A surface that mixes charged side chains with exposed nonpolar ones poses a chemical problem: a binder has to cover the greasy patches without stranding polar groups away from water. The site studied here, on a DUF2849 domain-containing protein from Nitratireductor sp., sets arginines and acidic residues beside leucine, isoleucine and valine. All structures are models, and each outcome reflects a computed assessment of the interface, not a measured affinity.

Target sequence: MKTITANRLKDGAVVWLTTSGWETSISRAAVLSASDAVDAGLETAARALANREVVEVAAIDVTLDENRQPVPVRLRERIRAFGPTITADPQIAQSLVA

The starting design is an 85-residue helical minibinder: SKEEEKRLDKLIEKLYKAFKKEIEGDDFEDIFAIFQDAGIYKIMLSVIEKNGFELTPEVQEKVLKKARKLANLAYEKYEEILKNQ

Structure prediction before any mutation:
């Protein structure tokens, strides 16, 4: 089973392709099993990439948990999907380039 | 212009190296959340804009691709930390 992920250009957020567009929660991701469903999802993602809505499009392997929610197979993808999001401190960045 | 593009690329590379150094540092576990995709991206864009560059889609794409590389390095290090617990 696959889900399609990317990074949204406007804010850099990790996003997941759903039936209604790109969303920040993997719980809403379309879970794609048949090869034609994966191909259709990748075609939709290619249009978003061409329109500079997203970058770094990938189809990743997932399984379903006991609540039928998609969980990435690879640990790095689980960290990316479920890791906390916080506001970064701009003062740290400025000191790094000063 | 080509001169402006070279200046932008140098700034991006300087930011990349600074972030990579922080990821490699001893306090990474305390600051991991900064090194996720959106956090790195927001910081890099803020610095670039403050240095006089317009945040065109082309600039944003360059920066986000670098932020993605940094996020992958951070995820790899965090994965190693989790495996050692």

Each variant is made from the current lead, initially the starting design, and compared with it. Edits always refer to the binder, and target residues are marked as such.

The variant with L11Y and E76D is expected to bind about as well as the starting design. Position 11, in helix 1, has no lasting contact with the target as either residue. In helix 4, the shorter D76 keeps the salt bridge to target R76 but stops packing against it, while binder N72 takes up that packing. Neither edit is kept.

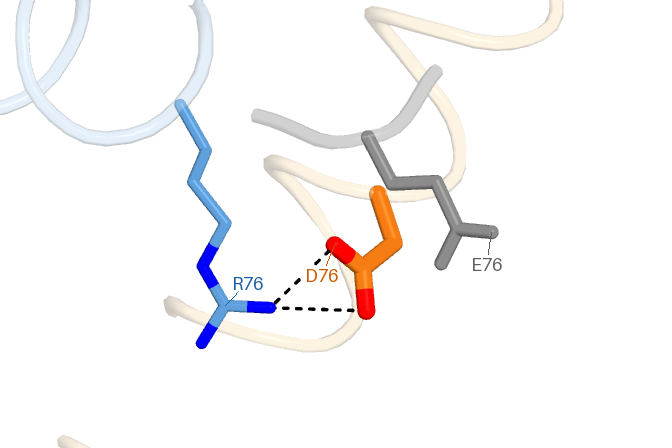
E76D beside target R76, with the old side chain in gray, the new one in orange and the target in blue. Only one of the repeated predictions is pictured each time, with dashes for its possible hydrogen bonds; only those that persist from model to model count as bonds in the text.

Combining G39N and P57E gives what is expected to be a much stronger binder. In helix 4, P57 only grazes target L9 and R52, whereas E57 packs against both, plausibly because of its longer reach. In helix 3, G39 brushes target A88 and N39 has no steady partner, so any contribution it makes is unexplained. This variant becomes the current lead, with both edits.

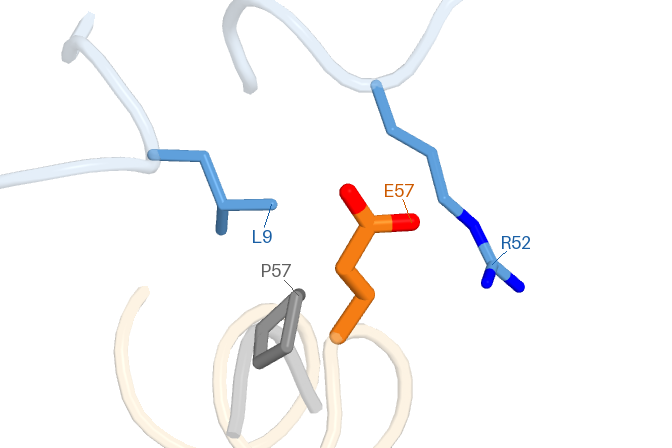
P57E with target L9 and R52.

With I31W, A38R and Y75V, a much weaker binder is expected. Binder W31 still rests on target I92, and R38 on target G12, although both are far bulkier than before. In helix 4, V75 keeps target I79 but exchanges target R80 for R76. Crowding or the loss of the broad tyrosine ring could be responsible, and the edits are dropped.

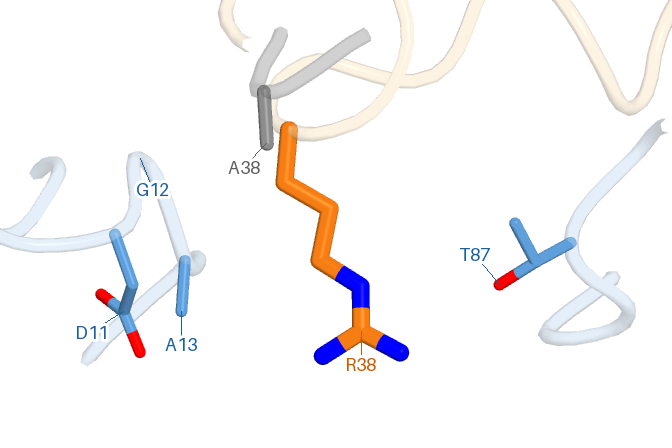
A38R near target D11, G12 and A13.

The I34F and Y75D variant is also expected to be a much weaker binder. In helix 2, F34 keeps target I92 and gains I86, but gives up target A93 and L96. Binder D75 loses target R80 and puts a charge against the nonpolar target I79, probably a poor match. The binder shifts, its Y78 leaves target I79, and the current lead stands.

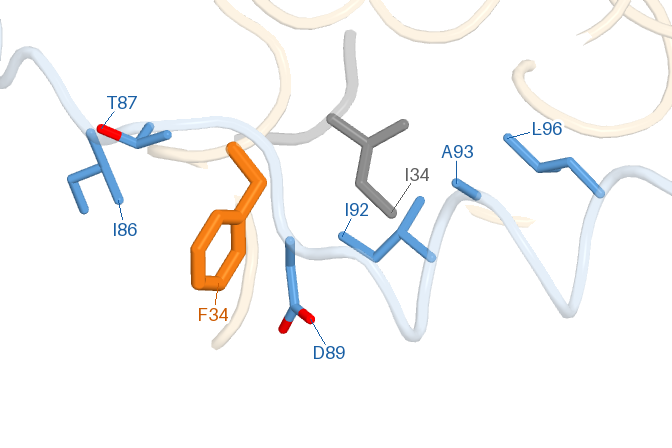
I34F among target I86, I92, A93 and L96.

Together, I34L, Q36W and I43F yield a binder expected to be far weaker. Position 34 lets go of target I92, A93 and L96, and position 43, in helix 3, of target A93 and V97. The loop residue W36 packs on target P84, which glutamine only skims, but this apparently cannot offset the losses. Hydrophobicity alone does not preserve a fit, and none of the edits is retained.

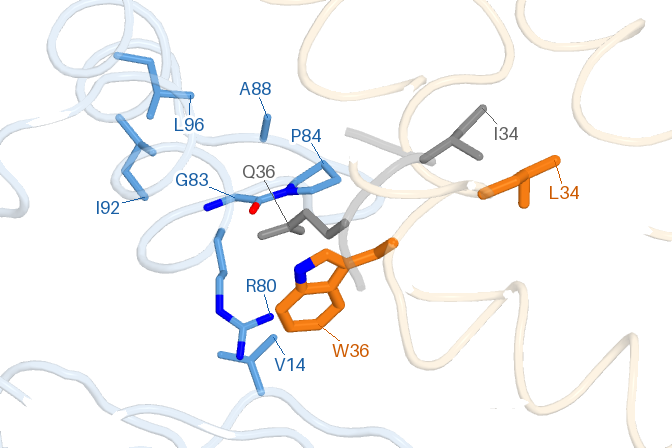
Q36W and I34L with target P84, I92 and L96.

Pairing Q36F with I43S is likewise expected to make a much weaker binder. The model cannot place it reliably, so its contacts are unknown. Serine removes the nonpolar bulk that lay against target A93 and V97, and phenylalanine enlarges a residue near target G83 and P84. Either could matter, and both are discarded.

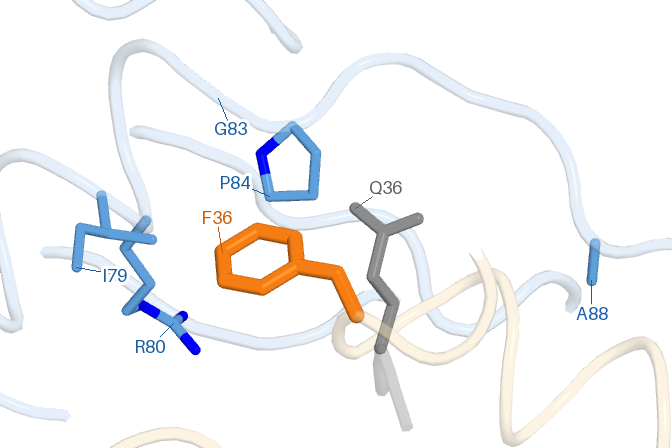
Q36F near target G83 and P84.

For A38R, Y41R and R68Y, the expectation is a far weaker binder, again without a dependable binding mode. In the current lead, Y41 of helix 3 hydrogen-bonds to the backbone of target L9 and packs on target D11 and G12. Binder R68, in helix 4, hydrogen-bonds to target N7 and the backbone of target E56. Replacing both while enlarging A38 disturbs much of one patch, and the variant is set aside.

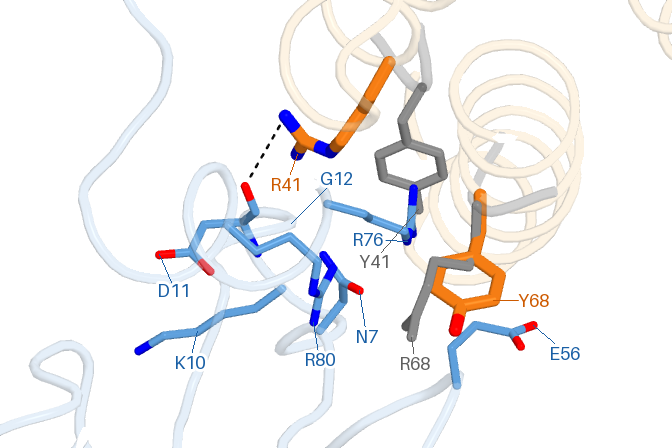
Y41R and R68Y with target N7, D11, G12 and E56.

The variant carrying F32Y and R68K is expected to be a much weaker binder. In helix 2, Y32 holds target I79 but loses target P84. Binder K68 keeps the hydrogen bond to target N7, loses the one to the backbone of target E56, and still holds a positive charge near target R80. The binder shifts as well, so these chemically modest edits are hard to separate. Neither is adopted.

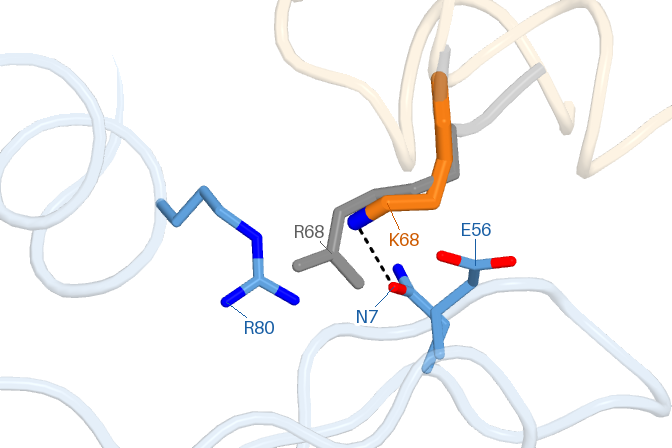
R68K with target N7, E56 and R80.

E61I with R68V produces what is expected to be a stronger binder. In helix 4, I61 trades a salt bridge with target R52 for packing on target L9 and R52, while binder E57 leaves L9 and takes over the bridge. Binder V68 gives up arginine's hydrogen bonds, packs on target N7 and E56, and removes the positive charge near target R80. Nonpolar packing and relief of repulsion may together outweigh the lost polar contacts, which include binder D37's salt bridge to target R80. Both edits pass into the current lead.

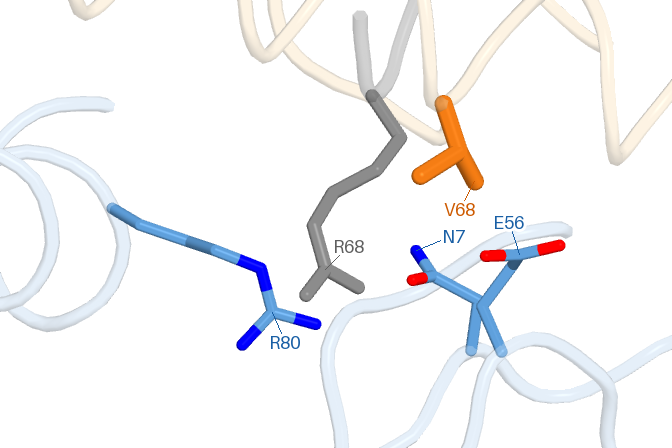
R68V with target N7, E56 and R80.

With E57Q and L82V, expected binding is essentially unchanged. Binder Q57 replaces the salt bridge to target R52 with a hydrogen bond and adds packing on target L9. Further along helix 4, V82 moves from target I79 to target L75 as the binder shifts. A charge at position 57 therefore seems dispensable, unless the edits offset each other. The current lead stays.

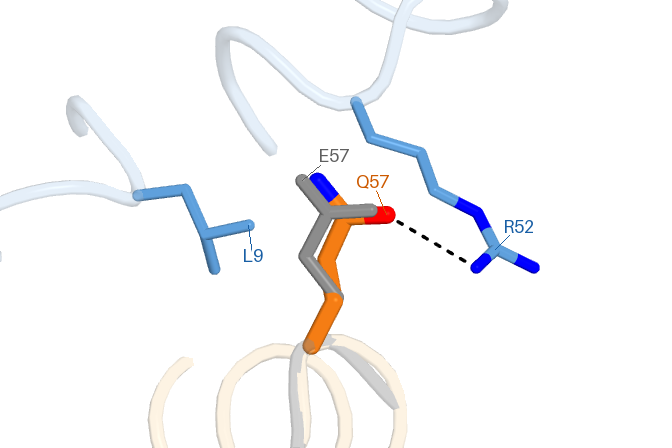
E57Q with target L9 and R52, the earlier binder superimposed on the new pose.

The combination of E22L, D37T and L70A is expected to be a stronger binder. Positions 22 and 70 have no persistent target contact before or after. In helix 3, D37 hydrogen-bonds to target N7 and packs on N7 and V14, whereas T37 only brushes target N7 and G12. Elsewhere, binder Y41 gains packing on target L9, and binder L82 on target L75. Removing a partly buried charge may let the surfaces settle together, but no edit is tested alone. All three are carried forward in the current lead.

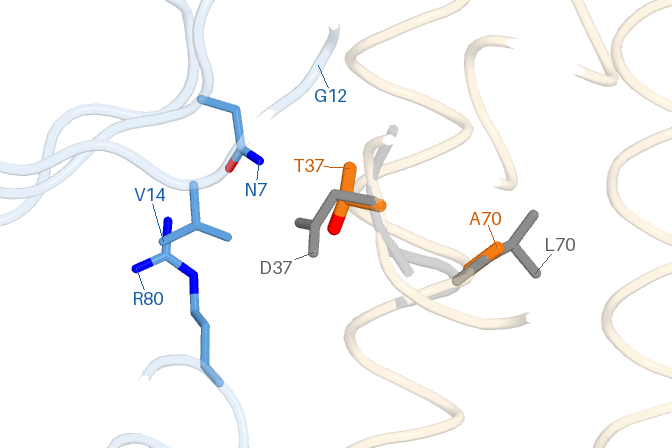
D37T and L70A, with target N7, G12, V14 and R80.

A much weaker binder is expected from Q36G and Y41K. Binder G36 has no side chain to rest on target P84. Binder K41 hydrogen-bonds to the backbone of target L9 and K10 but loses tyrosine's packing on target L9, D11 and G12, and binder Q60 also leaves L9. Hydrogen bonds seem a poor substitute for the ring, and the edits are not kept.

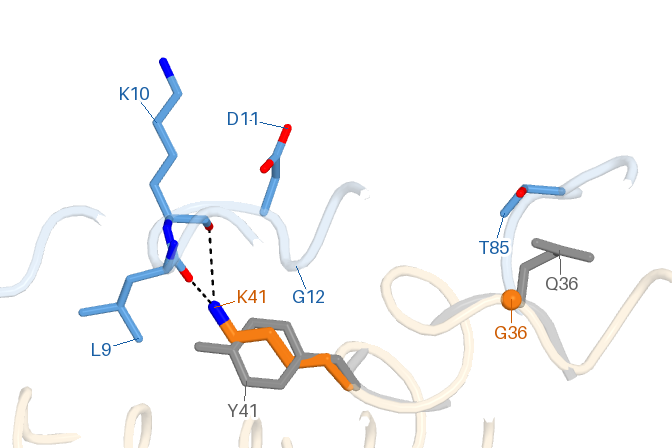
Y41K and Q36G near target L9, K10, D11 and G12, the earlier binder superimposed on the new pose.

The variant with Y41I, E57Y and L64W is expected to be a far weaker binder, and its placement is uncertain. Isoleucine lacks the hydroxyl of Y41, and tyrosine cannot form E57's salt bridge to target R52. In helix 4, L64 nestles among target N7, L9, G12 and V55, where tryptophan may be too large. The current lead is retained.

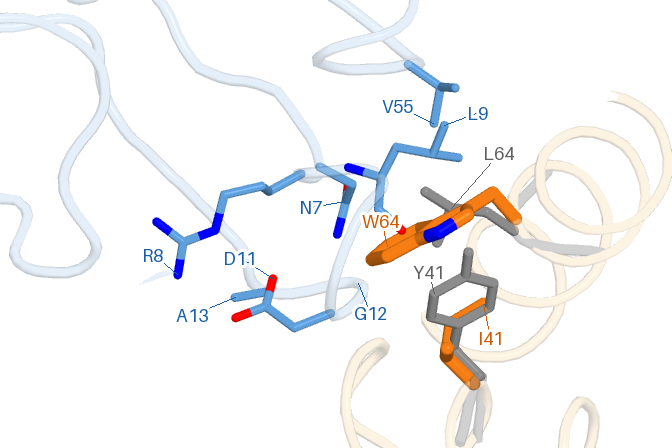
L64W and Y41I near target N7, L9, G12 and V55, the variant superimposed on the earlier pose.

Q36M, N39L and Y75D likewise give a binder expected to be much weaker, with no reliable pose. The edits alter the residue lying on target P84, replace the asparagine at 39, and remove a ring that spans target R76, I79 and R80. Nearby arginines might seem to invite aspartate, yet both variants containing Y75D fare badly, each with other edits present. These edits are dropped.

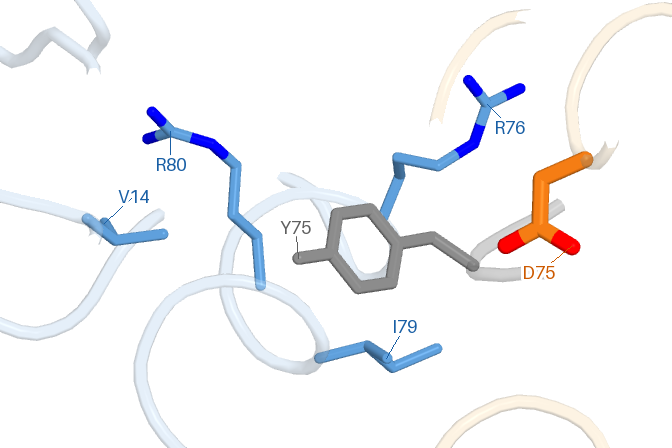
Y75D near target R76, I79 and R80, the variant superimposed on the earlier pose.

Q36N and E76D leave expected binding about level with the current lead. Binder N36 no longer reaches target P84, while D76 keeps both packing and a salt bridge with target R76. Binder N72 gains a hydrogen bond to that arginine as binder E79 loses its bridge to it. The arginine appears able to change partners at little cost. Neither edit is taken up.

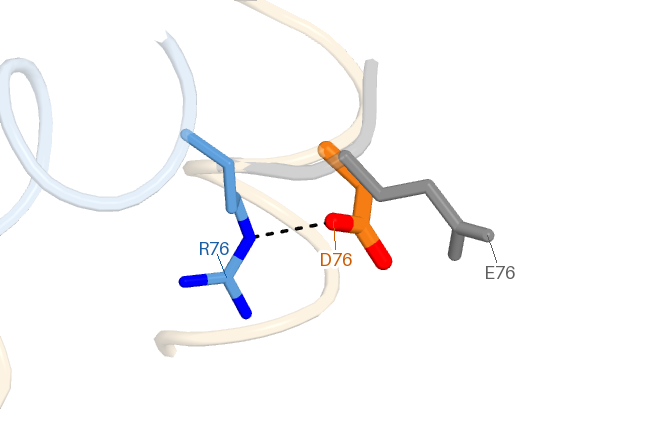
E76D with target R76.

When N39A accompanies E76D, a much weaker binder is expected, and no trustworthy pose emerges. Because E76D appears in two variants with little net effect, suspicion falls on N39A. Binder N39 has no steady target contact, so the contacts offer no explanation, though it might support the local shape of helix 3. The current lead is unchanged.

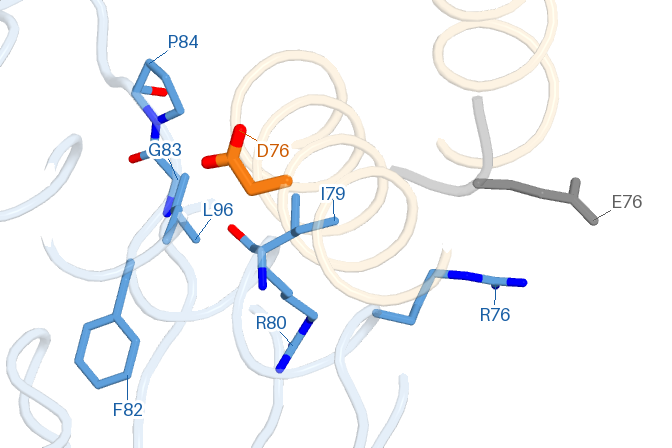
E76D near target R76, I79 and R80, the variant superimposed on the earlier pose.

The Y41D, Y75L and K83R variant is expected to be a far weaker binder. Binder L75 retains contact with target R76, I79 and R80, and binder R83 with target L75. Binder D41, however, loses target L9 and merely grazes target G12 and the similarly charged D11. The binder shifts, and its Q60 and L82 lose their packing. Position 41 is the likeliest cause, and the variant is discarded.

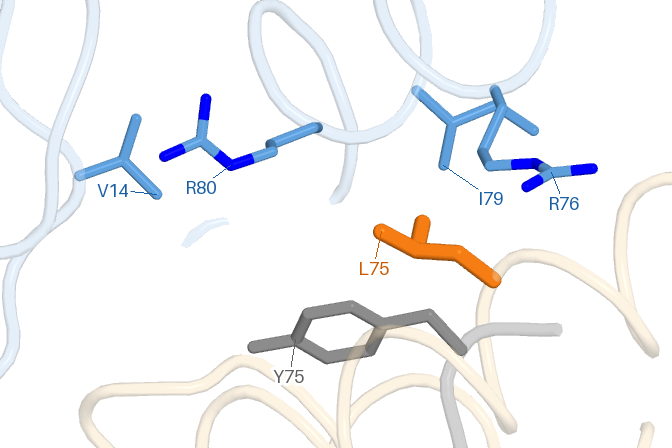
Y75L with target R76, I79 and R80.

With Y41Q, E58K and L82I, the design is again expected to be a much weaker binder. Binder Q41 hydrogen-bonds to the backbone of target L9 and G12 but reproduces none of the ring's packing. Binder K58 loses a marginal contact with target R52, and I82 keeps target I79 but not target L75. As with lysine at 41, backbone hydrogen bonds do not appear to be enough, and the edits are rejected.

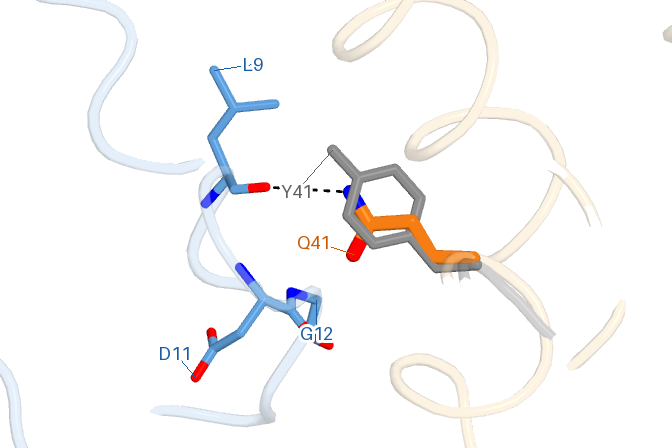
Y41Q with target L9, D11 and G12, the earlier binder superimposed on the new pose.

The best design overall carries E22L, D37T, G39N, P57E, E61I, R68V and L70A. Its interface is modelled with confidence, and it is expected to be a much stronger binder than the starting design.

Final sequence: SKEEEKRLDKLIEKLYKAFKKLIEGDDFEDIFAIFQTANIYKIMLSVIEKNGFELTEEVQIKVLKKAVKAANLAYEKYEEILKNQ

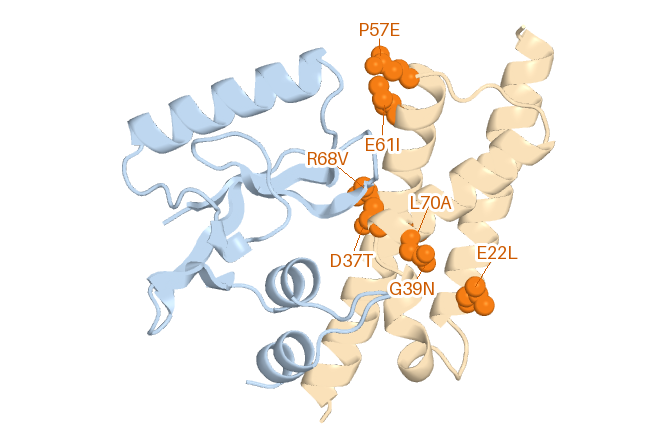
The final complex, with the target in pale blue, the binder in pale orange and side chains that differ from the start as orange spheres.

The predictions favor a binder that covers two patches. At the loop around target L9, D11 and G12, they favor tyrosine at binder position 41, which supplies both packing and a backbone hydrogen bond. Every replacement tried belongs to a variant expected to be much weaker, although always alongside other edits. Next to it, moderately sized aliphatic residues at binder 61, 64 and 68 cover target N7, L9, R52, V55 and E56, while glutamate or glutamine at 57 engages target R52.

At the helix bearing target L75, R76, I79 and R80, the predictions favor nonpolar and aromatic packing from binder F32, Y75, Y78 and L82, with an acidic residue at 76 paired to target R76. They also favor a small, uncharged residue at binder 37 and asparagine at 39, though the contacts do not explain the latter. The changes to avoid, judging from combined edits, are removing the rings at binder 41 or 75, placing positive charge near target R80, and crowding positions 36, 38 or 64 with large side chains.